Scientist: The target is a Tsi6 domain-containing protein from Gammaproteobacteria, possibly just one domain of it: MDYRMLAECSDTAIKKIFQQINDEGSSEVLESIKQQMIFIRDNALEGKNPALALEAGRQFTYGILASREFASPKELELKEYIDKVSRVLDDD

The starting binder is a nanobody: EVQLVESGGGLVQAGGSLGLSCSASGLTVSIYSMGWYRQAPGKQREFVARIYSLGNTEYADTVKGRFTISRDNAKNTVYLQMNSLKPEDTAVYYCSSVDLYLKRYWGQGTLVTVSS

Co-folded model of the target and the binder:
């Protein structure tokens, strides 16, 4: 896993989520995705696989939330940043 | 410029307690993980405790249940409360954080001596 790239792309997604909140307001979905991106970034900065740092039986839900809830052009642009985090996180 | 300044070190008897502080400037303790490491003479620096930006914590097995890491975001300060101290806890204690470029920052350290 490329922990540097994971930390960088998750931090970028966090910044884009803050922009979305500032531009169009927050939601429970945006707050949940934001907290998940922060968790991923924090573990990546310490050289830890974020998927293994979750409590037993837990899974990331940000991908499902973004796919289900994002529809506007700005939201779909944000989803591209979130999707990059998934590609890096899922890469061996 | 990132600066981490530890304080609170000193001499304490075995079984005693001591609180350490780390004042940060040039970075925000609520945004990045903050941690404590220690180095005894002639040994490698070892991890002690970490607090992540979301507030979850992690401890080395050797200090779990005796040490507590916490932070005050308003003061931009991280703390290490050390209870039930043992002579093997004697070390220089360092505050640490890591940036997005994986550069790790260290304080100058504060000496903790636990006498039997």
């Amino acid at each position: 896993m490329d922990y540097r790239m994971l930390a960088e792309c998750s931090d970028t997604a966090i910044k884009k989520i803050f922009q979305q909140i500032n531009d169009e307001g927050s939601s429970e979905v945006l707050e949940s995705i934001k907290q998940q991106m922060i968790f991923i970034r924090d573990n990546a900065l310490e050289g830890k696989n974020p998927a293994l740092a979750l409590e037993a039986g837990r899974q990331f839900t940000y991908g499902i939330l973004a796919s289900r809830e994002f529809a506007s052009p700005k939201e779909l642009e944000l989803k591209e940043y979130i999707d990059k985090v998934s590609r890096v996180l899922d890469d061996d | 410029e990132v600066q981490l300044v530890e304080s609170g070190g000193g001499l304490v008897q075995a079984g005693g307690s001591l609180g350490l502080s780390c004042s940060a400037s040039g970075l925000t303790v609520s945004i990045y993980s903050m941690g404590w490491y220690r180095q005894a003479p002639g040994k490698q620096r070892e991890f002690v405790a970490r607090i992540y930006s979301l507030g979850n914590t992690e401890y080395a097995d050797t200090v779990k249940g005796r040490f507590t890491i916490s932070r005050d975001n308003a003061k931009n300060t991280v703390y290490l409360q050390m209870n039930s101290l043992k002579p093997e806890d004697t070390a220089v204690y360092y505050c640490s954080s890591v940036d997005l470029y994986l550069k790790r920052y260290w304080g100058q350290g504060t000496l903790v001596t636990v006498s039997s």

How does it sit on the target?

Colleague: The structures and outcomes here are computed rather than measured, with every verdict on binding predicted from the score of a modeled interface. Numbering runs sequentially along each chain, without an antibody scheme.

The nanobody covers a mostly helical patch. In CDR1, the backbone of I31 hydrogen-bonds to target R41, Y32 rests on target L45, and S33 hydrogen-bonds to target E46. In CDR2, Y52 and S53 meet target D42, L54 lies against target I38 and F39, and E58 pairs with target K48. In CDR3, V98, L100 and L102 together cover target R4, D11 and L45. Binder R50 and R104 both form salt bridges to target E46.

Scientist: The first step is L54->Y in the binder. What happens?

Colleague: L54 sits against the hydrophobic pair I38 and F39 of the target. The tyrosine version scores below the start, which remains the current lead. It has no reliable pose, so I can only suggest that a larger ring with a polar tip suits that spot less well.

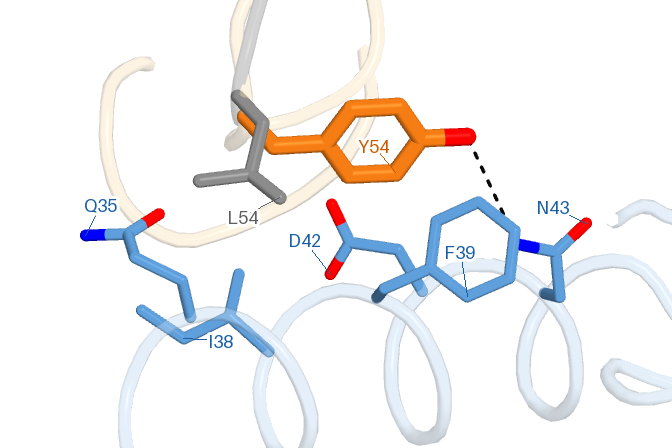
L54->Y, with the old side chain in gray, the new one in orange, and target Q35, I38, F39, D42 and N43 in blue. Here and below, any dashes link polar atoms that lie close in one sampled model; the text counts only contacts that most of the models share.

Scientist: What about S33->P?

Colleague: Serine supplies a hydrogen bond to target E46. Proline is far superior by the score, and this becomes the current lead. Its ring fits against target D42 and E46, while binder Y32 gains contact with target R41. Proline restricts the backbone, so a steadier CDR1 and a snug fit may outweigh the lost hydrogen bond.

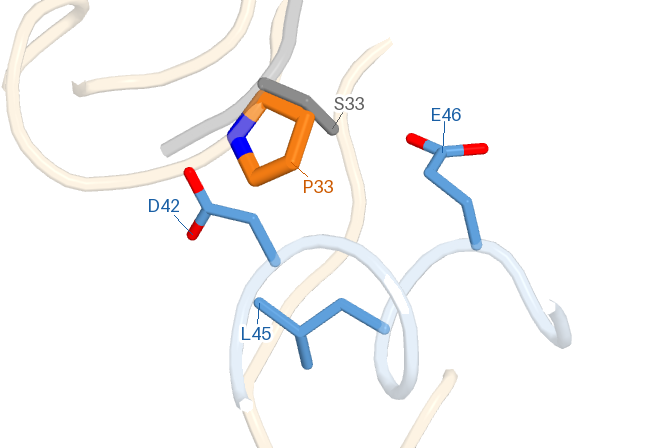
S33->P beside target D42, L45 and E46.

Scientist: With P33 carried forward, how do Y52->E, L54->N and L100->D fare together?

Colleague: In the current lead, Y52 touches target D42, L54 meets target Q35, I38 and F39, and L100 lies on target A7 and D11. The combination scores far below the lead and cannot be placed with confidence. Two acids arrive where the target presents aspartates, and a hydrophobic contact residue turns polar. Any of these could contribute.

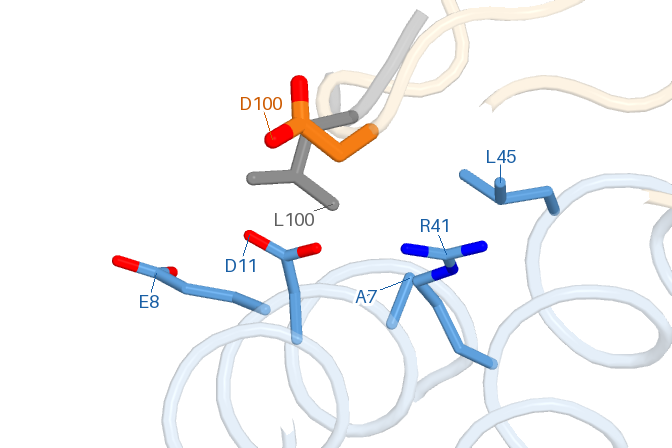
L100->D, with the variant laid onto the earlier pose near target A7, E8 and D11.

Scientist: And S53->R, Y101->E and L102->W?

Colleague: S53 hydrogen-bonds to target D42 through both backbone and side chain, Y101 grazes target R4, and L102 contacts target R4 and L45. By the score, this variant is inferior to the lead.

It also sits differently. R53 forms a salt bridge to target E46 but approaches the like-charged target K48. W102 lies among target Q35, Q36, F39, L54 and F60, with hydrogen bonds to target S32 and Q59, while E101 only skims target S32 and T61. A well-surrounded tryptophan does not guarantee a better interface overall, though no single substitution can be blamed.

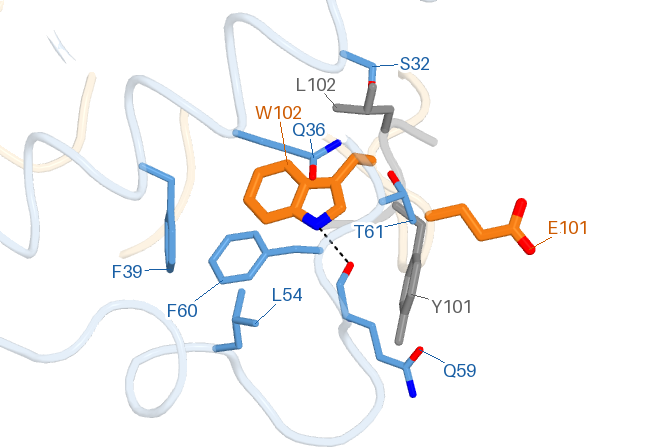
L102->W and Y101->E, with the old binder laid onto the new pose near target S32, F39, F60 and T61.

Scientist: What comes of L100->V, Y101->I and R104->F, all in CDR3?

Colleague: L100 touches target A7 and D11, Y101 has marginal contact with target R4, and R104 pairs with target E46. The result falls far below the current lead in score, and no dependable pose emerges. Phenylalanine cannot make the salt bridge, which is one plausible cause. The two beta-branched residues might also reshape the loop.

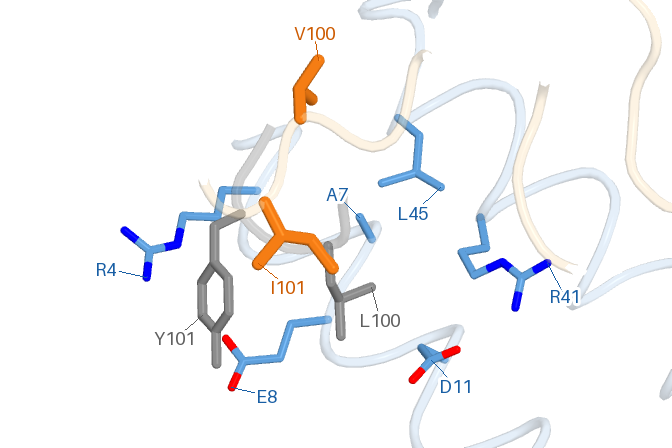
L100->V and Y101->I, overlaid on the earlier pose near target R4, A7, E8 and D11.

Scientist: How does I31->F do alone?

Colleague: I31 reaches target R41 through a backbone hydrogen bond. The two designs score about level, so the lead keeps isoleucine. F31 makes the same bond, which probably explains the tolerance, since that contact needs no particular side chain.

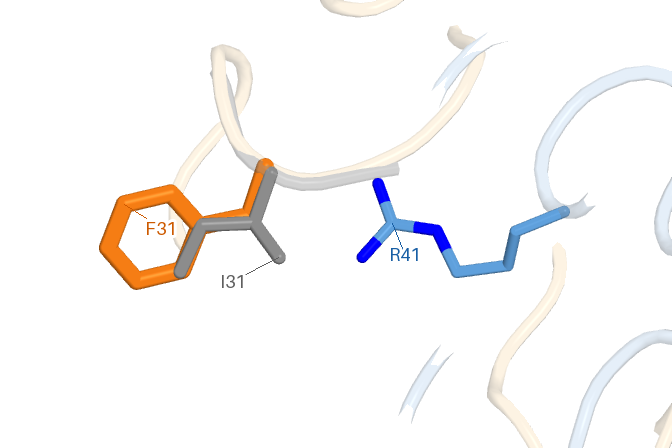
I31->F next to target R41.

Scientist: The next step combines L54->R, D99->N and L102->F. Where does it land?

Colleague: L54 rests on target Q35, I38 and F39, D99 just brushes target L45, and L102 meets target R4 and L45. This design scores below the current lead.

R54 keeps contact with target I38 and F39 and hydrogen-bonds to Q35. F102 spreads over target Y3, R4, A7, A44 and L45, N99 stays peripheral, and binder Y101 gains a backbone hydrogen bond to target R4. However, binder S53 loses its side-chain bond to target D42. That loss may outweigh the gains, but the effects cannot be separated.

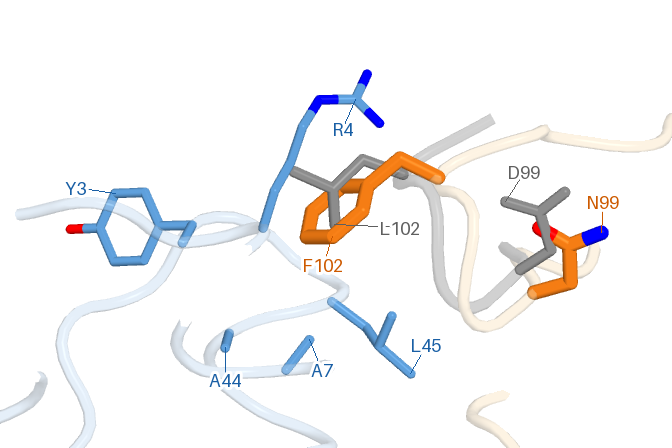
L102->F and D99->N with target Y3, R4, A7, A44 and L45.

Scientist: What does L102->D do?

Colleague: Leucine lies against both R4 and L45 of the target. Aspartate proves inferior by the score. It makes only glancing contact with R4, forms no salt bridge, and no longer reaches L45. A nearby opposite charge apparently cannot make up for giving up leucine's reach and nonpolar surface.

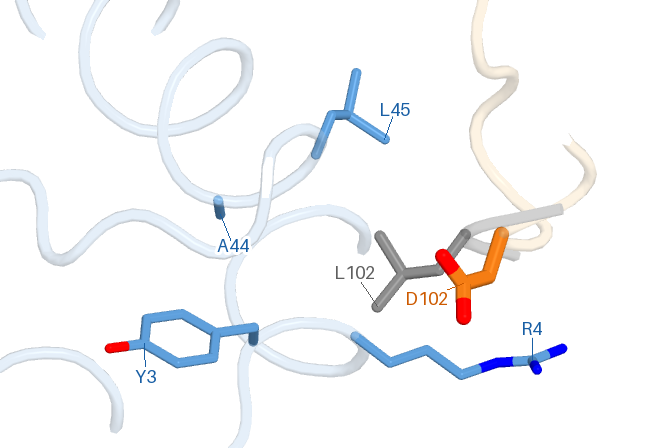
L102->D among target Y3, R4, A44 and L45.

Scientist: Suppose the substitutions are Y32->N, P33->F and L100->F.

Colleague: Y32 covers target R41 and L45, P33 fits against target D42 and E46, and L100 touches target A7 and D11. The lead scores far above this variant, whose placement is uncertain. Removing one ring and adding two elsewhere could disturb the fit in several places at once.

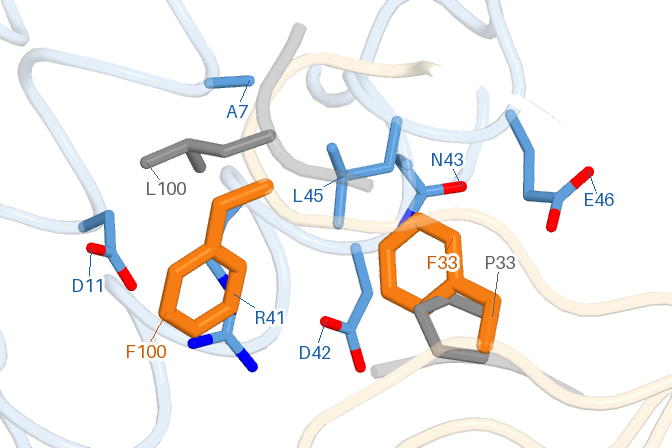
L100->F and P33->F, overlaid on the earlier pose near target A7, D11, D42 and E46.

Scientist: And R50->Y?

Colleague: R50 lies along target E46 and forms a salt bridge with it, although it is also near the positive target K48. Tyrosine is far inferior by the score. It still touches E46 and hydrogen-bonds to it, but the charge pairing is gone. Binder P33 trades contact with target E46 for L45, and binder L54 loses target F39, while Y52 gains a hydrogen bond to target K48. I infer that the salt bridge is worth more than relief from the neighboring like charge.

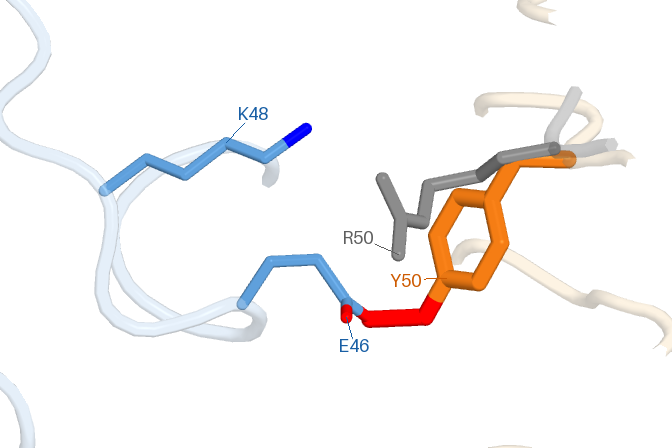
R50->Y with target E46 and K48.

Scientist: What happens with Y32->L?

Colleague: The tyrosine spans target R41 and L45. With leucine, the design scores far below the current lead. L32 holds no consistent contact with the target, although binder L100 now touches target R41. Hydrophobic character alone seems insufficient here, and the length and flat face of tyrosine probably matter.

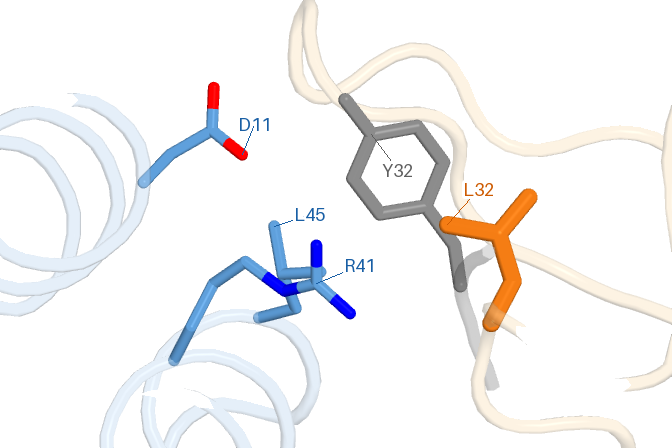
Y32->L near target D11, R41 and L45.

Scientist: How about D99->T?

Colleague: D99 makes only faint contact with target L45. Threonine scores above it, so the current lead now carries S33->P and D99->T. T99 is just as peripheral, but binder V98 gains contact with target E46, and Y101 with target E8. The benefit looks indirect, perhaps from a change in CDR3 shape or from shedding a negative charge near an acidic surface.

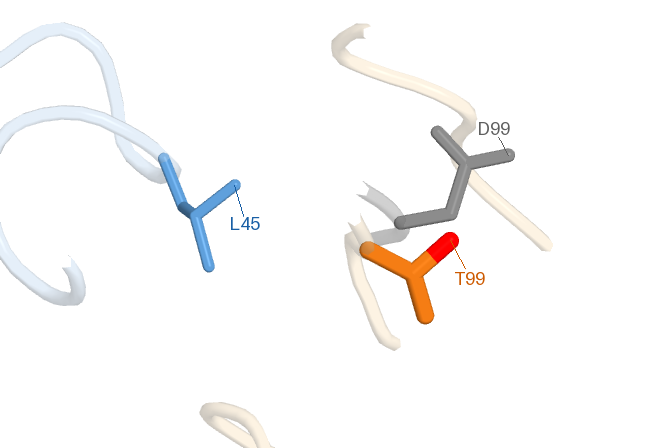
D99->T beside target L45.

Scientist: On that background, what does V98->F give?

Colleague: V98 is tucked against target L45 and E46. This step ends far below the lead in score, with no trustworthy pose to inspect. The larger ring may be hard to accommodate with the surrounding loops as they stand.

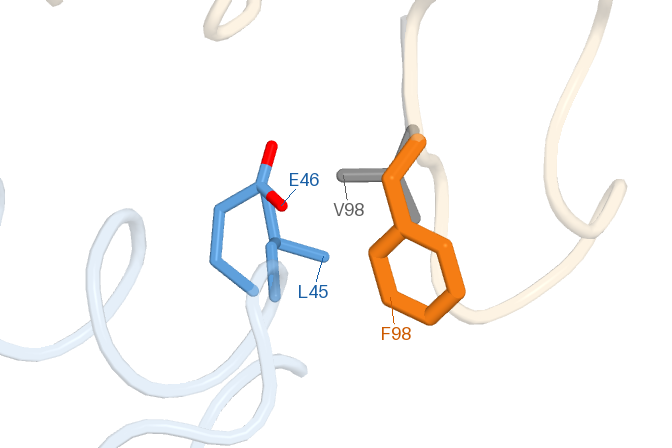
V98->F, with the variant laid onto the earlier pose beside target L45 and E46.

Scientist: And P33->F by itself?

Colleague: Proline sits against target D42 and E46. Phenylalanine is far inferior by the score, and its binding arrangement is unresolved. This substitution was part of an earlier trio, and here it is damaging alone. Together with the serine comparison, that suggests the position favors a compact, rigid residue.

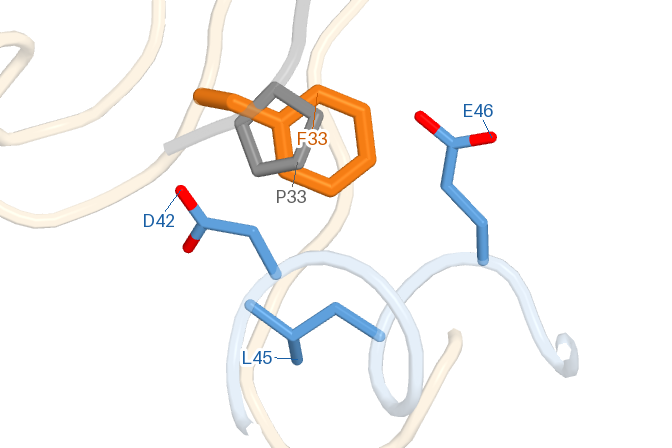
P33->F with target D42, L45 and E46.

Scientist: What about P33->E, S53->G and L100->F together?

Colleague: P33 contacts target D42 and E46, S53 hydrogen-bonds to target D42, and L100 now rests on target D11. The variant scores far below the current lead and has no convincing pose. Glutamate would face two acids, glycine removes a hydrogen-bonding hydroxyl, and phenylalanine adds bulk. These are all possible costs, with unknown shares.

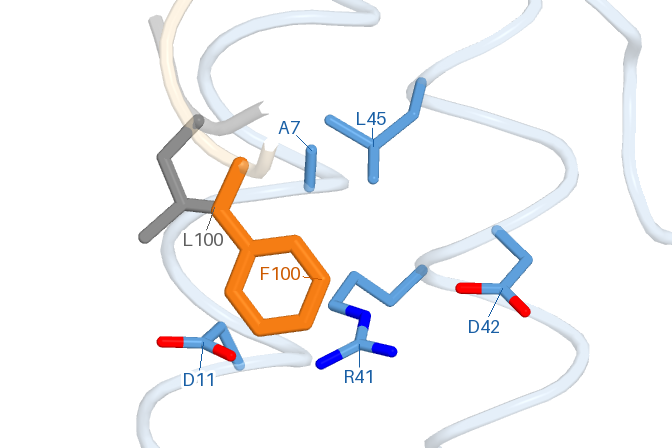
L100->F, overlaid on the earlier pose near target A7, D11, R41 and L45.

Scientist: How does Y101->N compare?

Colleague: In this lead, Y101 leans on target R4 and E8. The score is essentially unchanged, and the lead stays as it is. N101 only brushes target R4, so the ring's contacts appear to bring little net benefit.

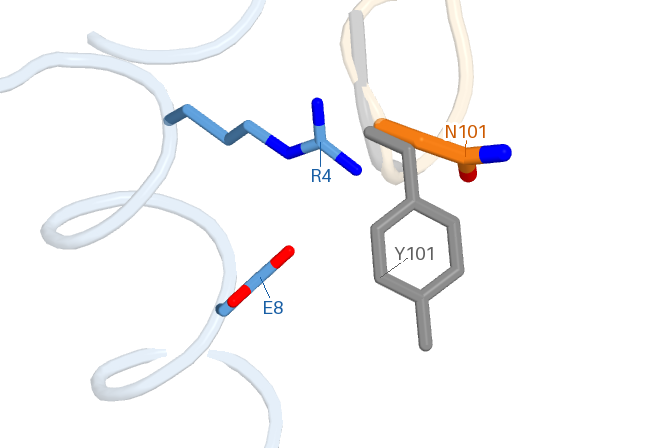
Y101->N beside target R4 and E8.

Scientist: And its neighbor, L100->I?

Colleague: L100 touches target D11. Isoleucine comes out inferior by the score. It reaches target A7 and E8 as well as D11, but binder V98 loses target E46 and Y101 loses target E8. Those are the contacts that appeared with T99. Branching closer to the backbone may shift the loop at its neighbors' expense.

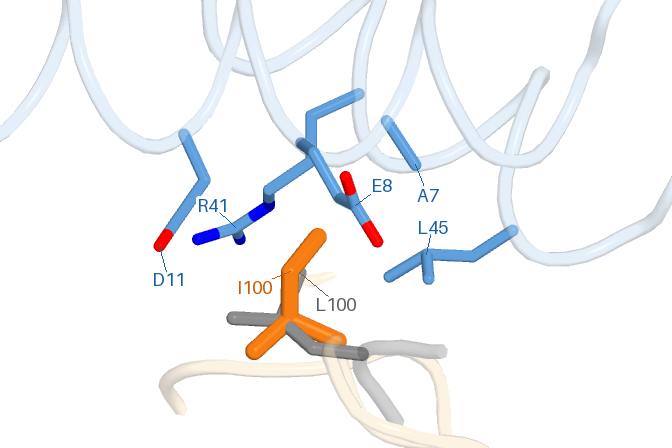
L100->I among target A7, E8, D11, R41 and L45.

Scientist: What comes of I31->V, V98->F and Y101->N together?

Colleague: I31 has its backbone bond to target R41, V98 contacts target L45 and E46, and Y101 meets target R4 and E8. The combination scores above the current lead and replaces it, with all three substitutions carried forward.

V31 keeps the backbone bond, and F98 lies on target L45 and E46. N101 and L102 both make backbone hydrogen bonds to target R4. The L102 side chain leaves R4 and gains target A7 and E8, while L100 loses target D11.

Alone, V98->F scores far below the same lead and Y101->N is level with it, so the effects depend on context. Smaller residues at 31 and 101 may let CDR3 settle around the ring, but I31->V is never tested alone and no one substitution earns the credit.

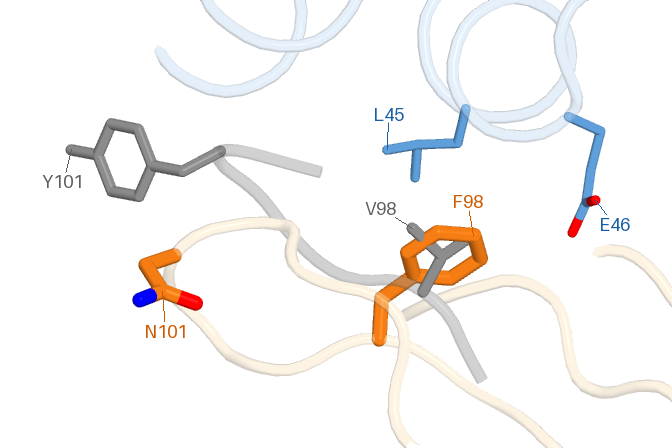
V98->F and Y101->N, with the old binder laid onto the new pose near target L45 and E46.

Scientist: From there, what does R104->N do?

Colleague: R104 forms a salt bridge with target E46. The asparagine variant is far inferior by the score and cannot be positioned reliably. A short, neutral side chain cannot replace that charge pair, which suggests the bridge matters even with binder R50 still present.

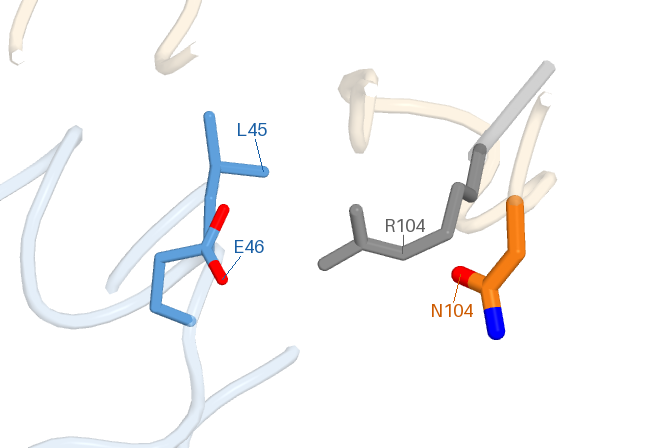
R104->N, overlaid on the earlier pose beside target L45 and E46.

Scientist: Which design is best overall?

Colleague: The one carrying I31->V, S33->P, V98->F, D99->T and Y101->N. It scores far above the start, and its interface is predicted with confidence. Its sequence is: EVQLVESGGGLVQAGGSLGLSCSASGLTVSVYPMGWYRQAPGKQREFVARIYSLGNTEYADTVKGRFTISRDNAKNTVYLQMNSLKPEDTAVYYCSSFTLNLKRYWGQGTLVTVSS

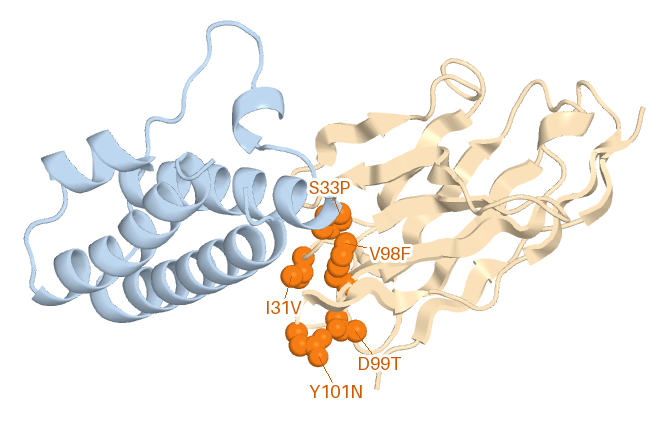
The whole final complex, with the target in pale blue, the binder in pale orange, and side chains that differ from the start as orange spheres.

Scientist: So what does this target want from a binder?

Colleague: The predictions favor a close fit around target R41, D42, L45 and E46. On the binder, that means arginines at 50 and 104 to pair with E46, a compact proline at 33, and tyrosine at 32 against R41. The best design also keeps Y52 and S53 on target D42 and E58 opposite target K48, although none of these is tested alone.

Around that center, the predictions prefer leucine at 54 for target I38 and F39, and leucine at 102 for target L45 and the helix carrying A7, E8 and D11. Threonine at 99 and leucine at 100 seem to help through the shape of CDR3. Positions 31 and 101 are more tolerant and end up bonding through their backbones. Phenylalanine at 98 is favored only in the company of V31 and N101, among the combinations tried.

The predictions argue against neutralizing either arginine, swapping the ring at 32 for leucine, putting a bulky ring at 33 or 54, or placing an acid at 102. They also caution against judging a side chain by its own new contacts, since its neighbors may lose theirs.